A tryptophan in a loop, with a cysteine, a proline and a methionine nearby, was the most distinctive residue of this site on an SRPBCC family protein from Parvularculaceae. The starting binder, an 89-residue helical miniprotein, laid its first helix against that tryptophan and across the neighboring strands and helices. All structures and effects on binding below were computed, and none was measured.

Target sequence (possibly one domain of the protein): MQFEDSDLFIARTMKVTRDQLWKAWSDPKILAEWWCPKPWTVRDVNMELRPGGASQMVMCGPNGEEMPQNGCIVYVKEKECIVFTDCMEKHWRPTGSSFMTAIITMKDCADGVEYSAIIKHKSEEDKKKHEEMGFHPGWGKVFEQLEEIARGL

Starting binder: DFAFYLIERKIFKLANKIKNPNASEDRKRRAREELKEFVEKQFENGSFKKLSKEEKRKLRKYLRSSLGDDDDDDDNRDALDYLIKLLGR

Structure prediction before any mutation:
Amino acid sequence: MQFEDSDLFIARTMKVTRDQLWKAWSDPKILAEWWCPKPWTVRDVNMELRPGGASQMVMCGPNGEEMPQNGCIVYVKEKECIVFTDCMEKHWRPTGSSFMTAIITMKDCADGVEYSAIIKHKSEEDKKKHEEMGFHPGWGKVFEQLEEIARGL
Amino acid sequence: DFAFYLIERKIFKLANKIKNPNASEDRKRRAREELKEFVEKQFENGSFKKLSKEEKRKLRKYLRSSLGDDDDDDDNRDALDYLIKLLGR
């Protein structure tokens, strides 16, 4: 996958297996535990890991915030790749807006699994804005939470 | 702060719906109402008191670009002015 100027990238070598990472993605009760940086929580997870499937949840904040998220799963290769987007809802229905499309990959390596994300944006302006919003520390925290829970699976 | 990230992201997505030239006027109107309700909720729950001066300025800029470019719509201008005042407090 070629990296473009409008992309953000984050990767970690995680001391887990691809089976553990896949379980953390495919079990909605487990996904809810790592998806958002604590103390935010997630409820009502509907993650249909297939092309055109729903990518839905409600992110819940410590001050009573409730932020419904609606997106679409674009591509799935079991234990290797998941692509999801907020440009569409389930069944490929366009939303009329966009923020990002995420390409998640998992590859075996000498020290475990290289888990990475490429985040596509419609412009360099949107990429820069996402970075200023705290992309690196936010996604980094989520990656740490994912590794921790996956190790226990 | 993840709360600010989600607030900014929500406003950004709603602004994109309002600015979408291919969206129907009804869809744009619903997006404007949703944006108003969202901003009012964040004001009422105190989330905006946590924002820095620059963060509030960024949000005001997005609101102006989403609602203020329509020179022909006084109702959008009045709604914009109201929302801008909420963010300035």
């Amino acid at each position: 996958m070629q990296f473009e100027d409008s992309d953000l990238f984050i990767a970690r070598t995680m001391k887990v297996t691809r089976d553990q990472l896949w379980k953390a993605w495919s079990d909605p009760k487990i996904l809810a535990e790592w998806w958002c940086p604590k103390p935010w929580t997630v409820r009502d997870v509907n993650m249909e890991l297939r092309p055109g499937g729903a990518s839905q949840m409600v992110m819940c904040g410590p001050n009573g915030e409730e932020m419904p998220q609606n997106g679409c799963i674009v591509y799935v290769k079991e234990k290797e790749c998941i692509v999801f987007t907020d440009c569409m809802e389930k069944h490929w229905r366009p939303t009329g807006s966009s923020f990002m499309t995420a390409i998640i990959t998992m590859k075996d390596c000498a020290d475990g699994v290289e888990y990475s994300a490429i985040i596509k944006h419609k412009s360099e302006e949107d990429k820069k804005k996402h970075e200023e919003m705290g992309f690196h520390p936010g996604w980094g925290k989520v990656f740490e939470q994912l590794e921790e829970i996956a190790r226990g699976l | 702060d993840f709360a600010f990230y989600l607030i900014e992201r929500k406003i950004f997505k709603l602004a994109n719906k309002i600015k979408n030239p291919n969206a129907s006027e009804d869809r744009k109107r619903r997006a404007r109402e949703e944006l108003k309700e969202f901003v009012e909720k964040q004001f009422e729950n105190g989330s905006f008191k946590k924002l820095s001066k620059e963060e509030k300025r960024k949000l005001r800029k997005y609101l102006r670009s989403s609602l203020g470019d329509d020179d022909d719509d006084d109702d959008n201008r009045d709604a914009l002015d109201y929302l801008i005042k909420l963010l300035g407090r």

At the outset, binder F2 and L6 rested against target W40, binder Y5 reached target H130 and M133, and binder R9, F12 and K13 gathered around target F99.

The first variant carried E8M, in the binder's first helix, and ranked far better than the start. Both side chains touched target M133, but methionine offered a nonpolar partner where glutamate had brought a charge, which probably suited this greasy spot. Binder F4 also gained contact with M133, while binder Y5 reached target G134 and hydrogen-bonded to target W139. The substitution was kept.

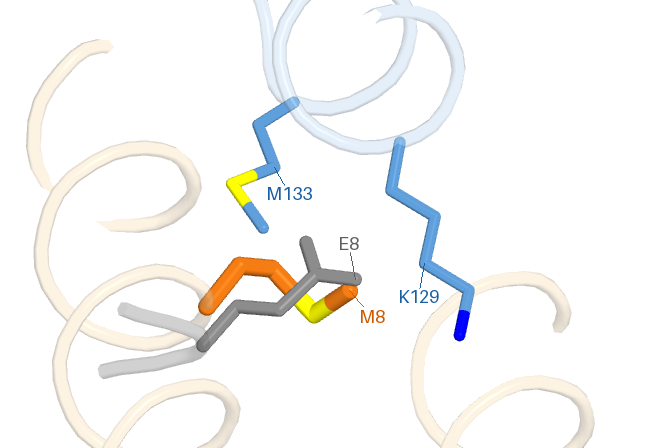
Binder E8M beside target K129 and M133, with the old side chain gray, the new one orange and target residues blue. These views use one predicted model apiece and draw its polar contacts as dashes; only those that persist from model to model count as bonds in the text.

With R9M in the first helix and Q42M and N45L in the second, the predicted effect was positive. Binder M9 gave up arginine's hydrogen bond to target Q69 but stayed against target F99. Binder M42 settled onto target E65 and M67, and binder L45 onto target N63, G64 and E65, surfaces their polar predecessors had only grazed. Broader nonpolar contact may have outweighed the lost bond, though no single substitution could be credited. All three were carried forward.

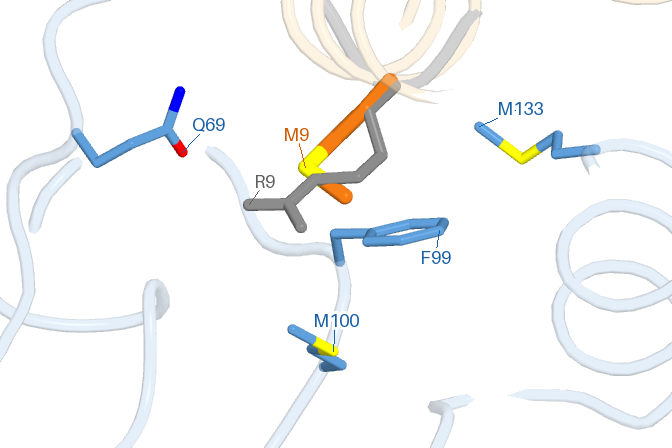
Binder R9M with target Q69, F99, M100 and M133.

A variant combining Y5S, K17L, S47R and K50Y was predicted to weaken binding greatly and was dropped. Serine at binder position 5 bonded to the backbone of target M133 but lost tyrosine's hydrogen bonds to target H130 and W139. In a binder loop, R47 replaced serine's hydrogen bond to target E65 with a salt bridge, and Y50 found no lasting partner. Binder L17 touched target G96 instead of S97. The blame could not be divided among the four.

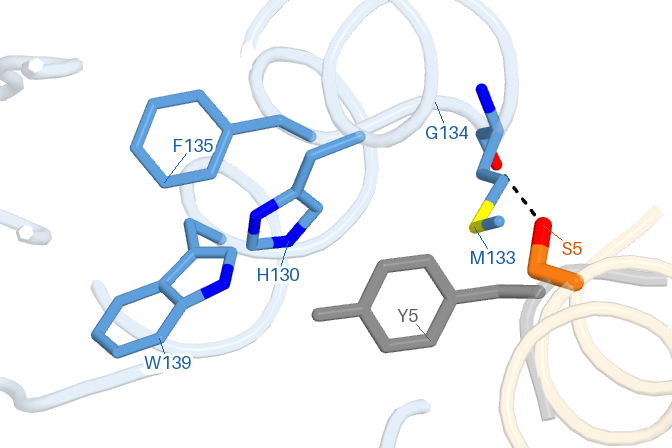
Binder Y5S with target H130, M133, G134 and W139.

Y5E, F12V, N16D and N20I together ranked about level with the best design so far and were not adopted. Binder E5 retained only the contact with target M133, while binder V12 left target D126 and reached M133. Binder D16 formed a salt bridge with target K122 but sat near the like charge of D126, and binder I20 only brushed target G96. Gains elsewhere may have masked the loss of the tyrosine's bonds.

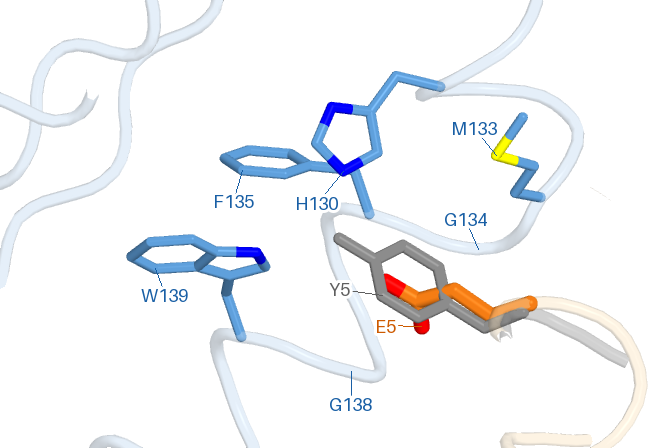
Binder Y5E with target H130, M133, G134 and W139.

The combination of F2Y, M9E, K13Y and K58E was computed to be unfavorable and was set aside. Binder Y2 lost phenylalanine's contacts with target C36 and W40, and binder E9 put a charge against target F99. Binder Y13 traded a salt bridge with target D86 for hydrogen bonds to target T95 and S97. In the third helix, binder E58 lay near the similarly charged target E132. Any of these could have contributed.

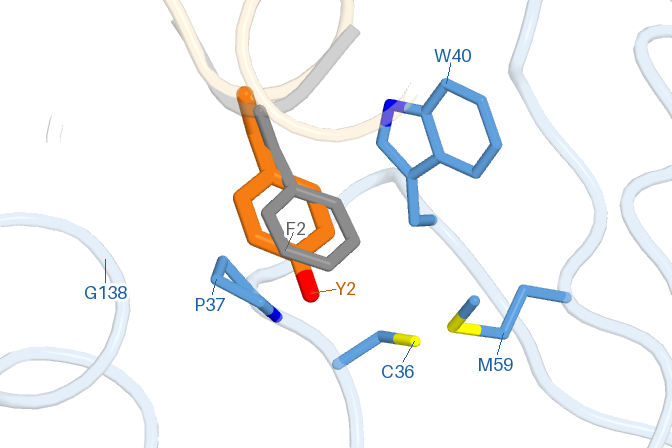
Binder F2Y with target C36, P37, W40 and G138.

D71K alone made essentially no predicted difference and was not kept. This binder loop position had no lasting contact with the target under either charge, so the reversal presumably had little to act on.

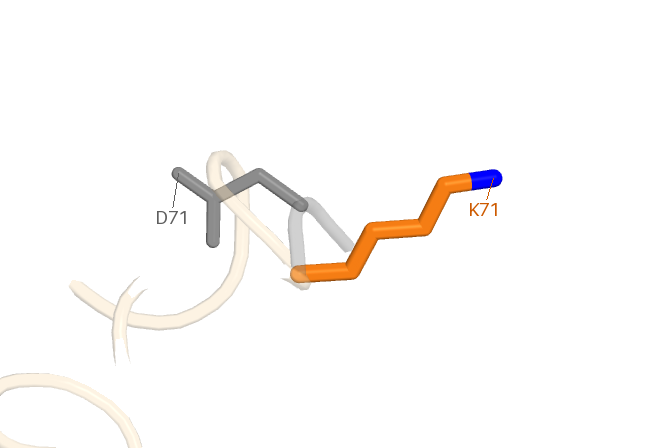
Binder D71K, with no target residue close enough to be drawn.

The variant with just Y5N was expected to be a weaker binder, so tyrosine stayed. Asparagine still touched target M133 but lost the hydrogen bonds to target H130 and W139 and the contact with G134. Tyrosine combines a broad ring with a hydroxyl at its tip, and a short polar side chain probably could not span the same space. Serine and glutamate had lost those bonds too, although other substitutions had obscured the cost.

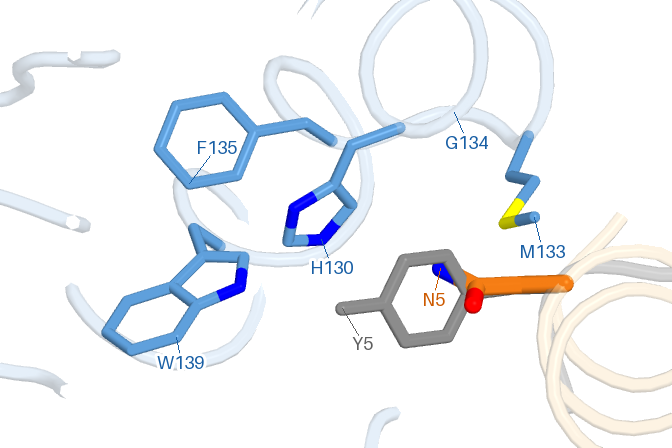
Binder Y5N with target H130, M133, G134 and W139.

F12M, in the first helix, was predicted to strengthen binding and became part of the best design so far. Methionine preserved the contacts with target F99 and K129 but no longer touched target D126, while binder K50 gained contact with target N63. A flexible chain may have fitted between F99 and K129 more comfortably than a rigid ring, though the contacts alone did not explain the gain.

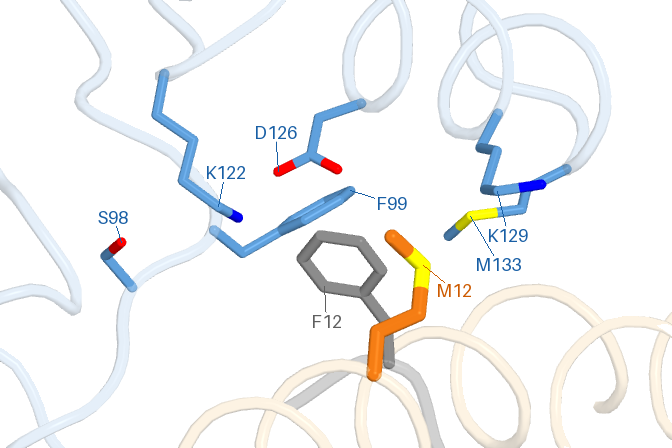
Binder F12M with target F99, D126, K129 and M133.

For A3L, K17I and Y62F, the predicted effect was neutral, and the variant was passed over. Binder L3 covered target W40 and E65, where alanine had hardly reached W40. Binder I17 stayed on target S97 and binder F62 on target K129, just as their predecessors had. The added contact brought no net benefit in this combination.

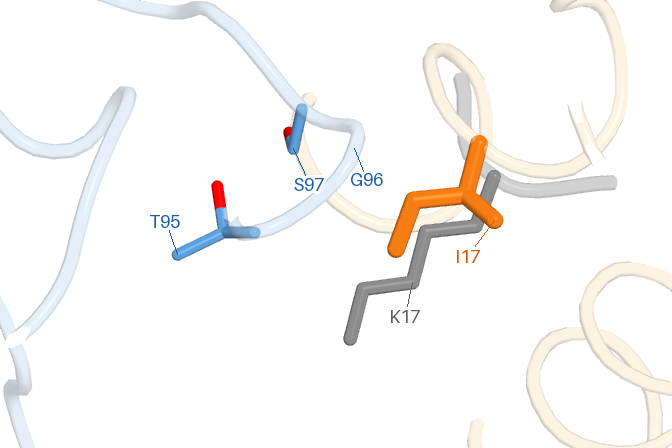
Binder K17I with target T95, G96 and S97.

K58M ranked about the same as the best design so far and was left out. Methionine in the binder's third helix leaned on target E132, which lysine had only skimmed. A nonpolar contact with an acidic side chain at the rim apparently added little.

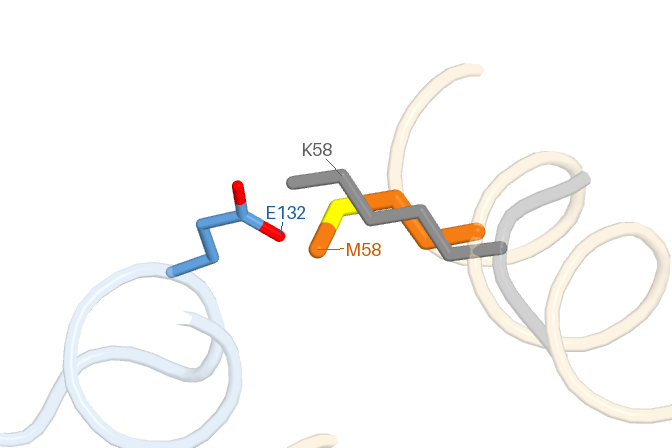
Binder K58M beside target E132.

A variant with D1E, F2W and K50E also left predicted binding about unchanged and was not taken up. Binder W2 held phenylalanine's contacts with target C36, P37 and W40 and added G138, suggesting room for a larger ring. Binder position 1 stayed clear of the target, and binder E50 largely withdrew from target N63.

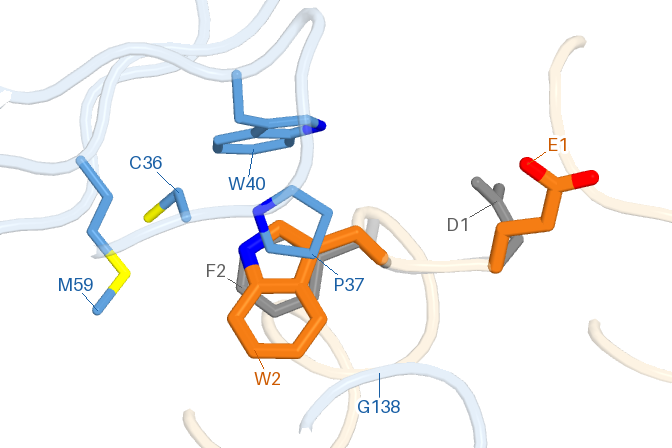
Binder F2W and D1E, shown with target C36, P37, W40 and G138.

F2I by itself ranked worse, and phenylalanine was retained. Isoleucine still touched target P37 and W40 but lost C36, and binder M42 lost contact with target M67. A few new contacts along the first helix did not compensate. Being hydrophobic was apparently not enough here: phenylalanine and tryptophan both covered C36, P37 and W40, whereas isoleucine and tyrosine each missed part of that patch.

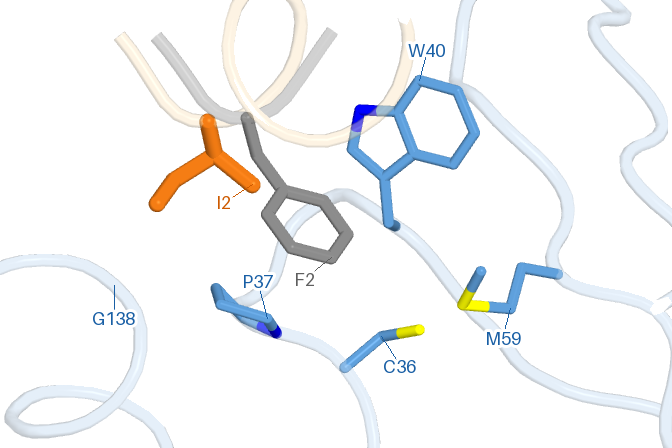
Binder F2I with target C36, P37, W40 and M59.

The single substitution S47H was computed to be strongly unfavorable and was discarded. Histidine touched and hydrogen-bonded to target E65 just as serine had, so its own contacts did not explain the drop. Nearby, however, binder L45 lost target G64 and binder K50 lost target N63. A bulkier residue may have disturbed this binder loop, which would also fit the earlier variant containing S47R.

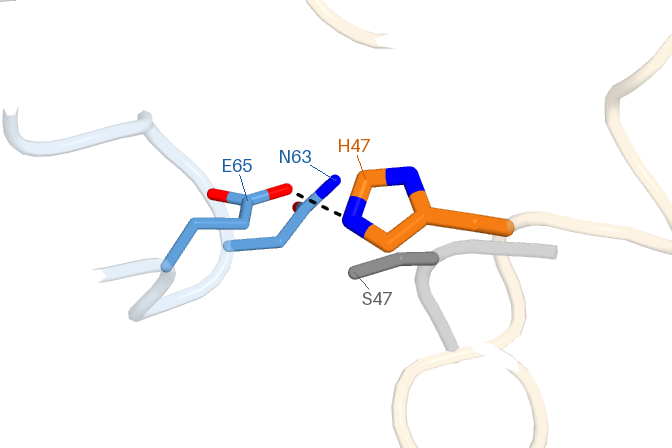
Binder S47H with target N63 and E65.

With F4L, K17V, F38H and K50Y, the design was expected to be a much weaker binder, and none of them was kept. Binder L4 no longer reached target M133, and binder Y50 lost target N63. Binder H38 placed a more polar ring on target M67, while binder M42 came away from both E65 and M67. Binder V17 stayed on target S97. Thinner cover over the two target methionines was a plausible cause, but was not isolated.

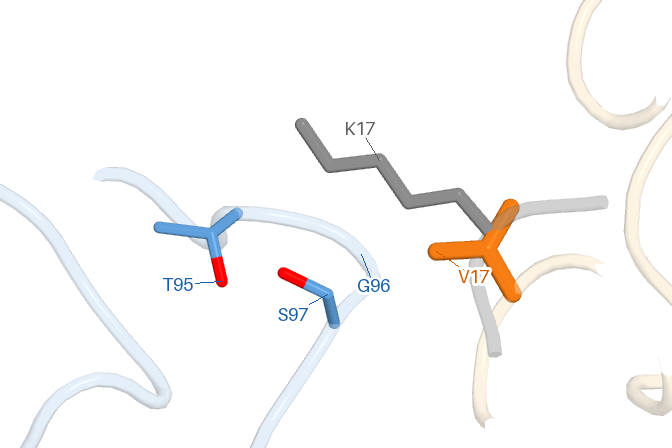
Binder K17V with target T95, G96 and S97.

A3L, K10M, N16S and A23L together ranked better and were all carried forward. Binder L3 again covered target W40 and E65. Binder M10 reached target M67 and binder L23 reached target G96, both from positions that had lacked a steady partner. Binder S16 preserved asparagine's hydrogen bond to the backbone of target S98, and binder K13 and N20 gained bonds to target Q69 and the G96 backbone, respectively. The wider footprint probably helped, but the credit belonged to the group, especially as A3L had already appeared in a neutral variant.

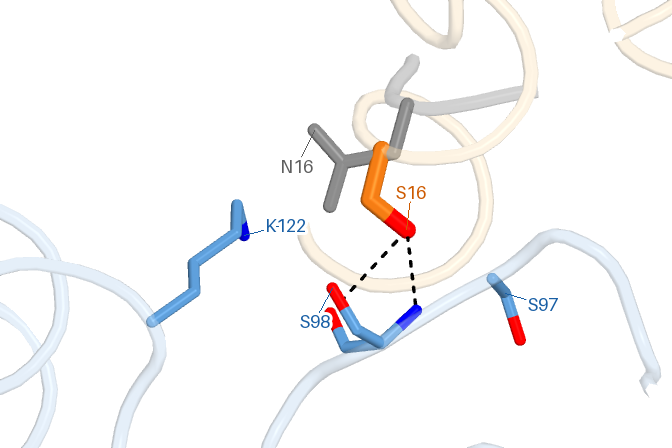
Binder N16S with target S97, S98 and K122.

The predicted effect of F4E was negative, so it was not adopted. Phenylalanine had lain against target M133, whereas glutamate made no lasting contact, and new contacts between binder S16 and target S97 and S98 did not offset this. Leucine had also lost M133 from this position, suggesting that the ring's size and reach mattered.

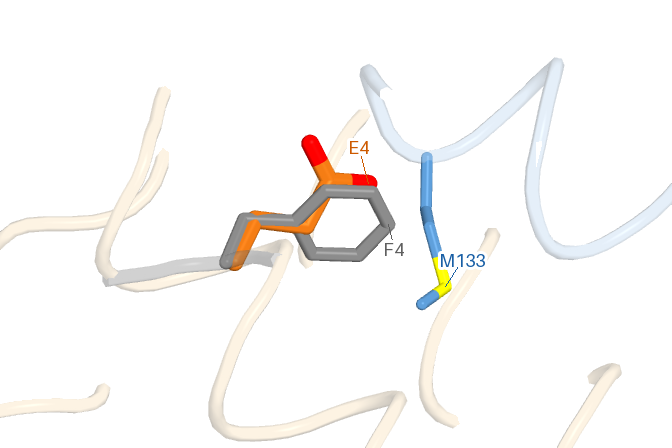
Binder F4E beside target M133.

The best design overall carried A3L, E8M, R9M, K10M, F12M, N16S, A23L, Q42M and N45L. It ranked far better than the start, and its interface was predicted with confidence.

Final binder: DFLFYLIMMMIMKLASKIKNPNLSEDRKRRAREELKEFVEKMFELGSFKKLSKEEKRKLRKYLRSSLGDDDDDDDNRDALDYLIKLLGR

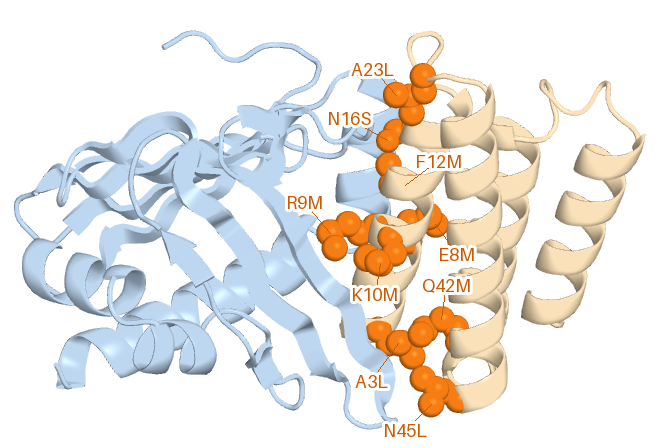
The final complex, with the target pale blue, the binder pale orange and the side chains that differ from the start as orange spheres.

For this target, the predictions favored a first helix with a broad nonpolar face. The clearest preferences were a large aromatic, phenylalanine or perhaps tryptophan, at binder position 2 against target C36, P37 and W40, and binder F4 and M8 around target M133. They also favored binder Y5, bonding to target H130 and W139, and binder M12 beside target F99 and K129. Support for nonpolar side chains at binder positions 3, 9, 10, 23, 42 and 45, covering target W40, F99, M67, G96 and the stretch around E65, came only from combined substitutions.

At the edges, the best design used polar contacts: binder K13 to target Q69, binder S16 to the target S98 backbone, and a small serine at binder position 47 to target E65. The predictions argued against bulk at binder position 47, acids at 4 or 8, a short polar residue at 5 and isoleucine at 2, and showed little to gain from the changes tried at 58 and 71.